# Editing an antibody against a Vagococcus oxidoreductase

The surface covered by this antibody Fv combines helices, strands and loops, with many hydrophobic side chains among charged and polar ones. It belongs to an SDR family oxidoreductase from Vagococcus fluvialis, and the sequence may be just one domain of that protein. All structures and outcomes here were computed, not measured.

Target: MNVLIIGSTGFIGKEVVKQLADKDINLPLLVRNKEKAKHLQKFNKSKIQLITGDLTLPNLGLSFKDKEIALSCNSIIHCGGPMDITLTKEDAKTAFLNGAKHVADLAKVIHKKME

Starting Fv: VH: QVQLPESGPRLVKPSETLSLTCSVSGESINSIIFSWTWIRQHPGKGLEWIGNILYSGTTYYSPSLKTRLTISIDTSKNQFYLRLNSATAADTAVYYCARLGVRGGFQILIIGIKDVWGQGTTVTVSS VL: DIVMTQSPLSLPVTPGEPASISCRSSQSVAKIALLSLLDWYLQKPGQSPQLLIYLASLRASGVPDRFSGSGSGTYFTLKISRVEAEDVGVYYCMQSSGGLYTFGQGTKVEIK

The two are predicted to dock like this:
Amino acid sequence: MNVLIIGSTGFIGKEVVKQLADKDINLPLLVRNKEKAKHLQKFNKSKIQLITGDLTLPNLGLSFKDKEIALSCNSIIHCGGPMDITLTKEDAKTAFLNGAKHVADLAKVIHKKME
Amino acid sequence: QVQLPESGPRLVKPSETLSLTCSVSGESINSIIFSWTWIRQHPGKGLEWIGNILYSGTTYYSPSLKTRLTISIDTSKNQFYLRLNSATAADTAVYYCARLGVRGGFQILIIGIKDVWGQGTTVTVSS
Amino acid sequence: DIVMTQSPLSLPVTPGEPASISCRSSQSVAKIALLSLLDWYLQKPGQSPQLLIYLASLRASGVPDRFSGSGSGTYFTLKISRVEAEDVGVYYCMQSSGGLYTFGQGTKVEIK
Repeated sequence: MNVLIIGSTGFIGKEVVKQLADKDINLPLLVRNKEKAKHLQKFNKSKIQLITGDLTLPNLGLSFKDKEIALSCNSIIHCGGPMDITLTKEDAKTAFLNGAKHVADLAKVIHKKME
Repeated sequence: QVQLPESGPRLVKPSETLSLTCSVSGESINSIIFSWTWIRQHPGKGLEWIGNILYSGTTYYSPSLKTRLTISIDTSKNQFYLRLNSATAADTAVYYCARLGVRGGFQILIIGIKDVWGQGTTVTVSS
Repeated sequence: DIVMTQSPLSLPVTPGEPASISCRSSQSVAKIALLSLLDWYLQKPGQSPQLLIYLASLRASGVPDRFSGSGSGTYFTLKISRVEAEDVGVYYCMQSSGGLYTFGQGTKVEIK
């Protein structure tokens, strides 16, 4: 069972990763920066895989290799929300709305592929 | 395989407390991504949501039942419970427990997670 | 409380024909990540309810592609492109805005 986690460095996302890490589940984590997210692998280094992406981009900005990993997932958990201080409320809202669309687009591709 | 059998007395007298147990097998009840739910169905009628409990003990109750309703969780026994005080004949129903993906929670979107329902248990409230 | 109103309440169908069920809410159904917190369930005779569609438009695992959901705000639709005999039962919409759940009253689908 492969579960894609988005927003894993946020408050809720860290708890989700922690709780799922002791299950028999592969956990690809979508992160902006692998180095800043390395600490999450301590919960289960053999099951947690970091893939680099950007929630604000189409296809989540994934490389061809990382997109293959994401498309192999059976489930997506998006723990979205503002975790950092943004310059404006309007910019933070736009980024969240665009990210939600890109996650939904990926979910539709995964859902169609599982049929 | 995850299973959620319901158990408890099938006959309850009016004014007494309706008490049910949901026993979770095949996985831990201690999960941030699920809500543990009670739903009932009156004879020949539709589904009615009773309430949810999260692994943390946080509860959400149907407004129509809230004043009589207690839902609790025991993670060490892998069980969650329904107590409905001051039972009346209107509480006669089939009672289901269910594991649902978290709904309406803080910015969590869950895709591809299956809901699991118990088989249901009939509770009759009568003299 | 959000009230969910289904239409029709009874839907006699002929196998092979399309079917459509609507669900209206008294208030806008909340969204998470632009997906409405609106699910569709089927309760087949003598069985527990089963999830068909979640987040308004996503099919649950194992649900045939003849089932589809759409809608947002206060109006939602479940469609069956070609009804089969095994699709009989009672269909429910359910909203979960704010952690408070409400079912519609149900639509009984039966072979005419």

Binder residues carry HC or LC for the heavy or light chain, numbered sequentially along each, and residues without a chain label are the target's. Each mutant was compared with the parent, the best design up to that point.

## 1. HC S31→T

It seemed that HC S31→T left predicted affinity about where it was. The edit added a methyl group in CDR-H1, but neither design settled into a reliable pose, so there were no contacts to compare. The starting design remained the parent.

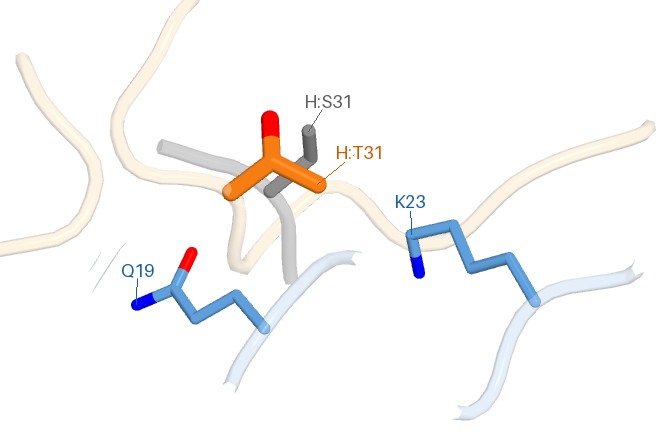
HC S31→T near target Q19 and K23, with the old side chain gray, the new one orange and target residues blue. Each close-up shows one of several predicted models, with close polar atoms joined by dashes; only those that persist from model to model count as bonds in the text.

## 2. HC I108→F + HC I113→Y

According to the prediction, HC I108→F + HC I113→Y made the binder worse at holding the target. Two branched CDR-H3 side chains became larger aromatic rings. With the pose still uncertain, contacts could not explain the drop, and the pair was discarded.

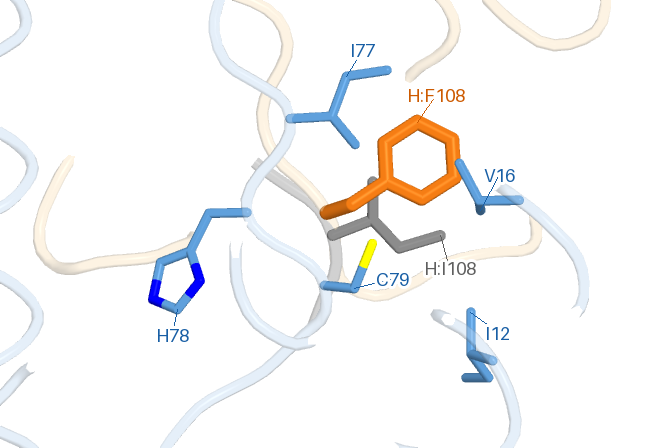
HC I108→F with target I12, V16, I77, H78 and C79.

## 3. HC G101→N

With HC G101→N, the modelled interface was likely far better than the parent's, and a credible pose emerged. Yet the new CDR-H3 asparagine made no lasting contact with the target. Glycine allows unusual backbone freedom, so replacing it may have steadied the loop in a useful shape. This mutant became the parent.

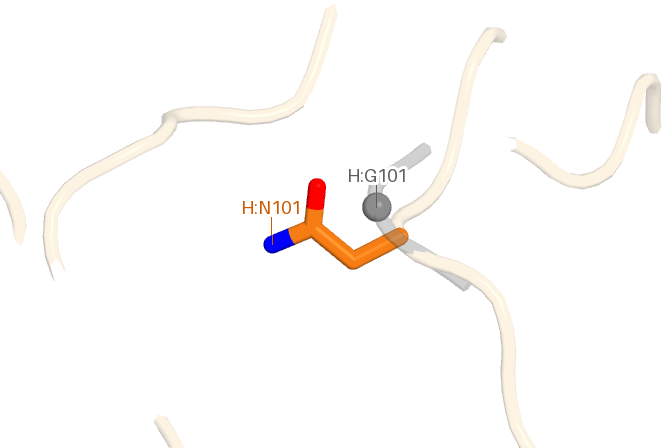
HC G101→N, with no target residue close enough to be drawn.

## 4. HC S31→M

For HC S31→M, predicted binding improved. The serine had only grazed Q19, whereas the longer methionine also brushed L20 and K23. Packing between HC I110 and I77 was lost. The extra nonpolar reach may have helped, though such light contacts were thin evidence. The edit was carried forward.

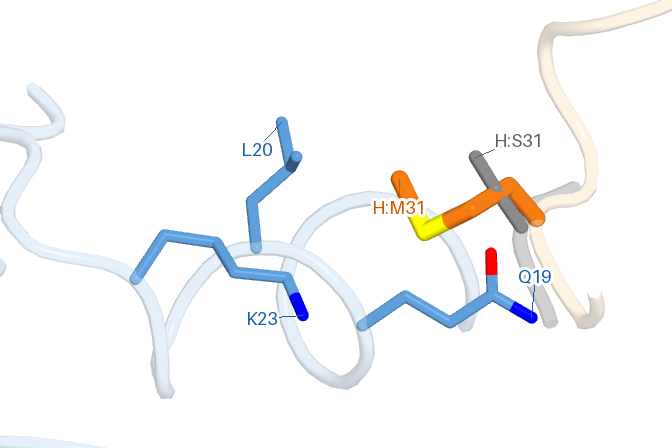
HC S31→M beside target Q19, L20 and K23.

## 5. HC F106→W + LC S57→L

HC F106→W + LC S57→L appeared to raise predicted affinity. In CDR-H3, the phenylalanine had rested on I12, but the tryptophan lay against a different patch: G81, A92, K93 and F96. A broad indole ring can cover both an aromatic neighbor and the hydrocarbon stem of a lysine. In CDR-L2, the leucine just reached K108, where serine had made no stable contact.

CDR-L1 also gained packing, with LC I32 on F96, LC A33 on K101 and LC L35 on A104. The gain may therefore reflect a resettled interface, and neither edit could be credited alone. Both entered the parent.

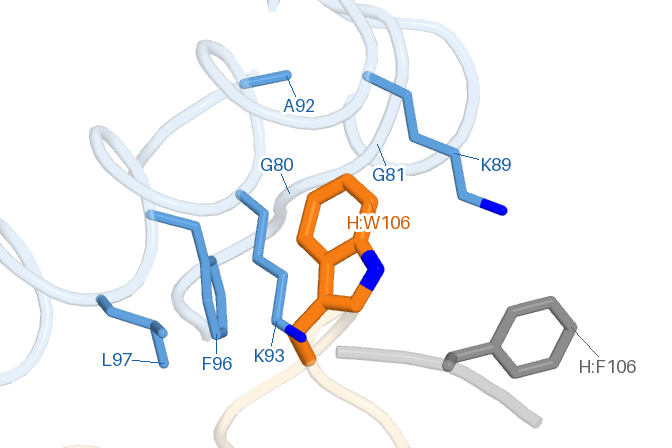
HC F106→W, with the old binder laid onto the new pose, among target residues including G81, A92, K93 and F96.

## 6. HC N30→Y + HC I111→L

The prediction was that HC N30→Y + HC I111→L made the binder far worse at holding the target. In CDR-H1, the tyrosine traded a backbone hydrogen bond to Q19 for packing against it. In CDR-H3, the leucine kept the backbone pairing with I76 and the contact with A107, and added packing on I76.

Elsewhere, HC I108 shifted from I77 to I12, and LC A33 left K101. The lost hydrogen bond could have mattered, as could leucine's weaker preference for strand geometry. The parent was kept.

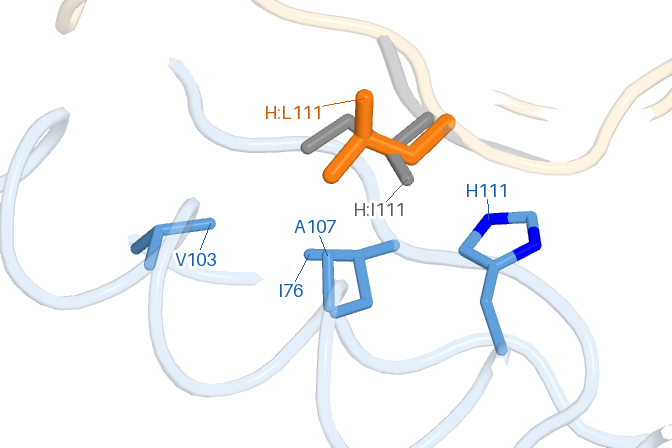
HC I111→L with target I76, V103, A107 and H111.

## 7. HC I32→S + LC R59→F

The computed interface for HC I32→S + LC R59→F was likely far worse than the parent's. The CDR-H1 isoleucine had nestled against I12, E15, V16 and Q19 on a helix. Serine kept the backbone hydrogen bond to Q19 and added another hydrogen bond there, but gave up the packing.

In CDR-L2, phenylalanine replaced a salt bridge to E115 with glancing contacts to H111 and E115. Uncovering the helix was a plausible cost, although the edits were not separated. Neither was retained.

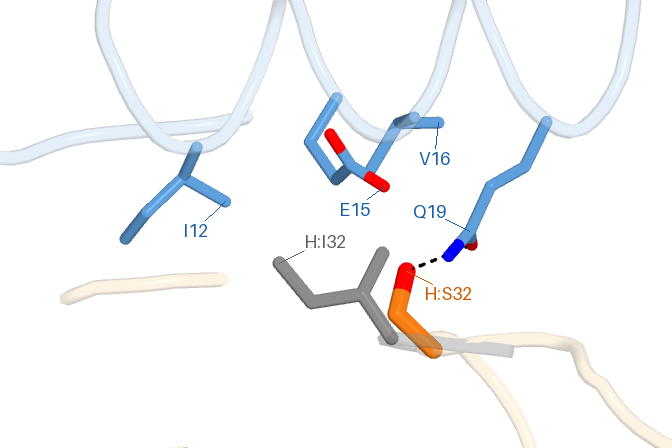
HC I32→S against target I12, E15, V16 and Q19.

## 8. HC L109→Y + LC L57→F

With HC L109→Y + LC L57→F, modelled binding deteriorated sharply. The CDR-H3 leucine had paired its backbone with H78 and packed on A100. Tyrosine preserved the pairing, added a hydrogen bond to H78, and packed on H78 and V103 instead. The light-chain phenylalanine pressed more fully against K108.

Farther off, HC I110 gained I77 and LC L34 gained L97, but HC N30 lost its bond to Q19, HC I113 left I77, and LC I32 left F96. The bulkier rings may have made local contacts at the expense of the overall fit. The parent stayed.

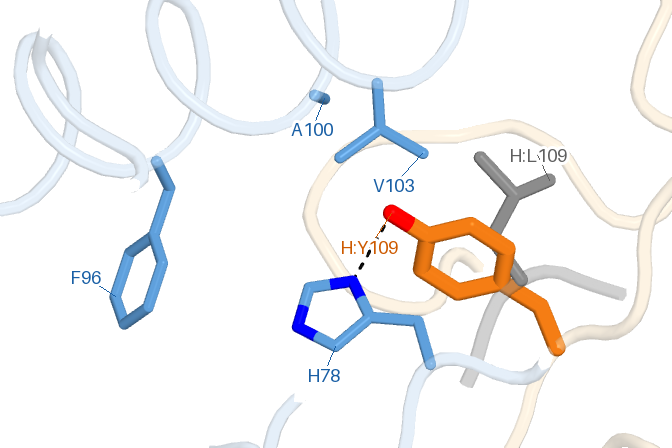
HC L109→Y among target H78, F96, A100 and V103.

## 9. HC M31→N

It seemed that HC M31→N left predicted affinity far lower. In the current parent, methionine packed on Q19, while the shorter, polar asparagine only skimmed Q19 and L20. The hydrogen bonds from HC N30 to Q19 and from LC Y54 to H111 also disappeared. Nonpolar packing here may have helped seat the whole binder, and methionine was retained.

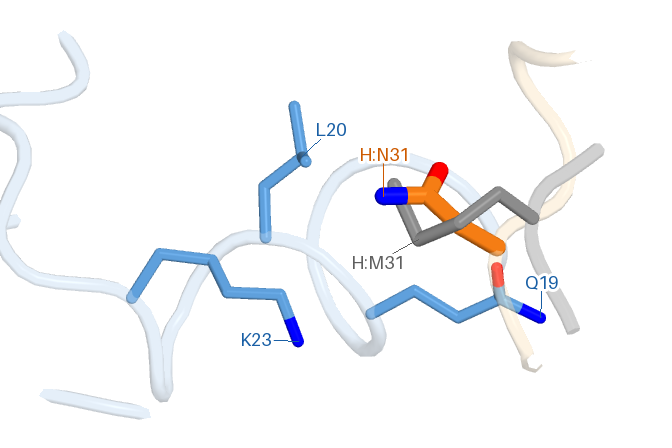
HC M31→N near target Q19, L20 and K23.

## 10. HC M31→L + LC Y54→D

According to the prediction, HC M31→L + LC Y54→D made the binder about as good as the parent at holding the target. Leucine kept the packing on Q19 and extended it to K23, consistent with a preference for a sizeable nonpolar side chain here.

In the framework, aspartate lost the tyrosine's hydrogen bond to H111. HC I113 also came off S75, and LC I32 came off F96. Either these contacts mattered little or leucine offset their loss. The parent was unchanged.

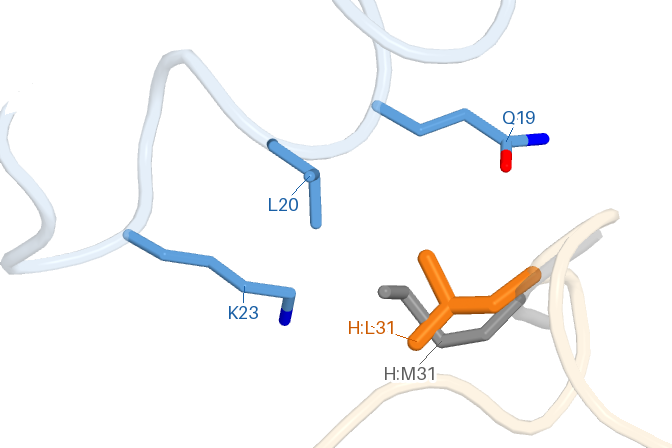
HC M31→L alongside target Q19, L20 and K23.

## 11. LC R59→K

The modelled interface with LC R59→K was likely on a par with the parent's. Lysine kept the positive charge but lost the salt bridge to E115, making only faint contact with it and H111. The bridge thus looked dispensable, which cast more suspicion on HC I32→S in mutant 7 without proving it responsible. Arginine stayed.

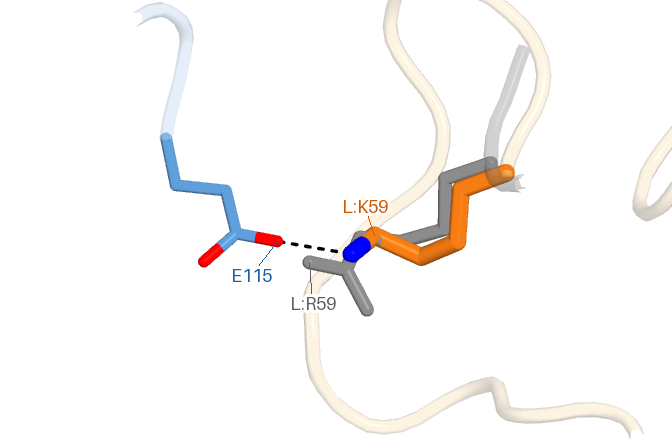
LC R59→K near target E115.

## 12. LC L57→I

For LC L57→I, predicted binding persisted essentially unchanged. Both isomers just grazed K108, so the position of the branch probably mattered little at so loose a contact. The parent kept leucine.

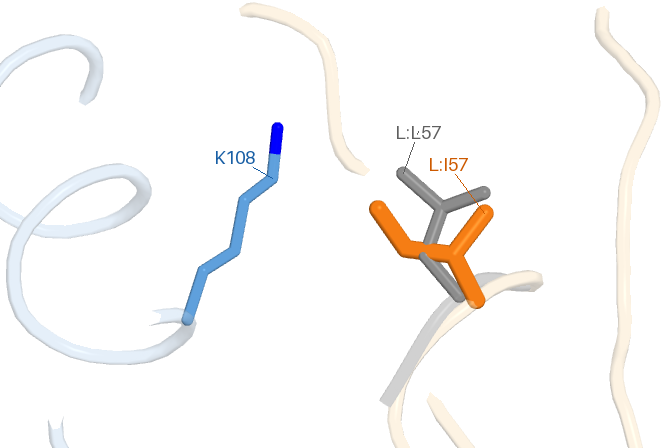
LC L57→I beside target K108.

## 13. LC L35→D

LC L35→D appeared to lower predicted affinity. The CDR-L1 leucine had covered A104, whereas aspartate found no steady partner, and LC Y54 lost its hydrogen bond to H111. An alanine's methyl group offers a carboxylate nothing to make up for shedding water, which may explain the decline. The edit was dropped.

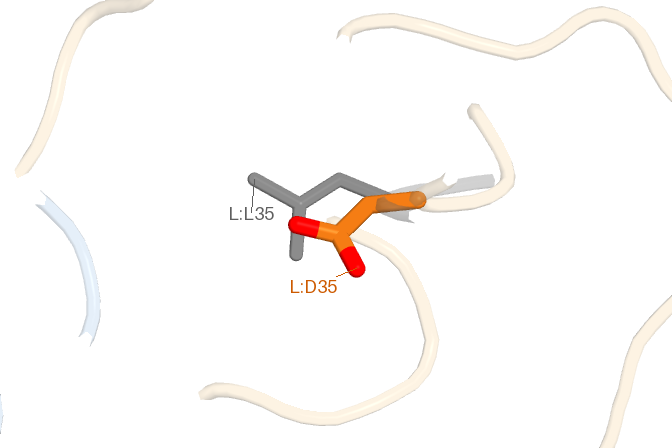
LC L35→D, with the old binder laid onto the new pose and no target residue near enough to be drawn.

## 14. HC L109→P

In the prediction, HC L109→P made the binder far worse at holding the target. Leucine had packed on A100 and paired its backbone with H78, but with proline no dependable pose remained. Proline lacks an amide hydrogen and restricts the backbone, so it probably broke the strand pairing. It was not adopted.

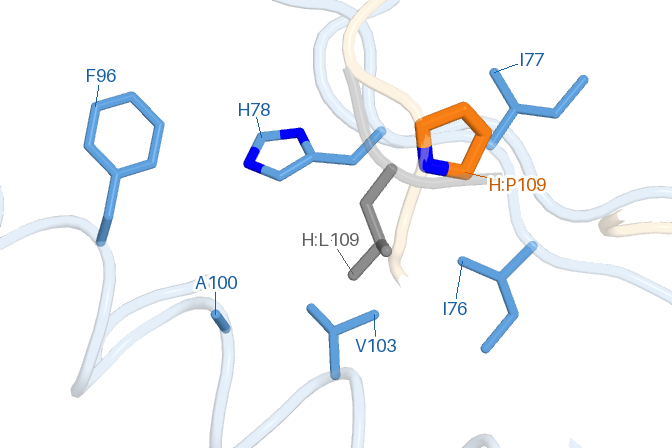
HC L109→P with target I76, I77, H78, F96, A100 and V103.

## What this target wants from a binder

The best design was mutant 5, carrying HC S31→M + HC G101→N + HC F106→W + LC S57→L. It had a confident modelled interface and was predicted to bind far better than the start.

Final Fv: VH: QVQLPESGPRLVKPSETLSLTCSVSGESINMIIFSWTWIRQHPGKGLEWIGNILYSGTTYYSPSLKTRLTISIDTSKNQFYLRLNSATAADTAVYYCARLNVRGGWQILIIGIKDVWGQGTTVTVSS VL: DIVMTQSPLSLPVTPGEPASISCRSSQSVAKIALLSLLDWYLQKPGQSPQLLIYLALLRASGVPDRFSGSGSGTYFTLKISRVEAEDVGVYYCMQSSGGLYTFGQGTKVEIK

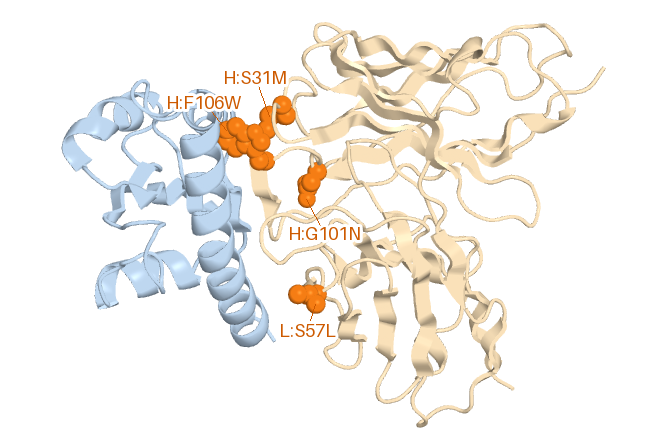
The whole final complex, with the target pale blue, the binder pale orange and side chains that differ from the start as orange spheres.

The predictions favor a CDR-H3 that runs along the target's strand, with the backbones of HC Q107, HC L109 and HC I111 bonded to G80, H78 and I76. Aliphatic side chains accompany that pairing: HC L109 on A100, HC I111 on A107, and HC I108 and HC I113 on I77. Asparagine is favored over glycine at HC 101, apparently for an indirect reason. Tryptophan at HC 106 fits beside F96, though it was never tested alone.

On the helices, the predictions favor nonpolar cover: methionine or perhaps leucine at HC 31 against Q19, isoleucine at HC 32 over I12 and V16, and leucine at LC 35 on A104. LC 57 tolerates leucine or isoleucine, and LC 59 arginine or lysine.

They disfavor proline at HC 109, asparagine at HC 31 and aspartate at LC 35. Aromatic replacements at HC 108, 109 and 113 also deserve caution, although each was tried only alongside another edit.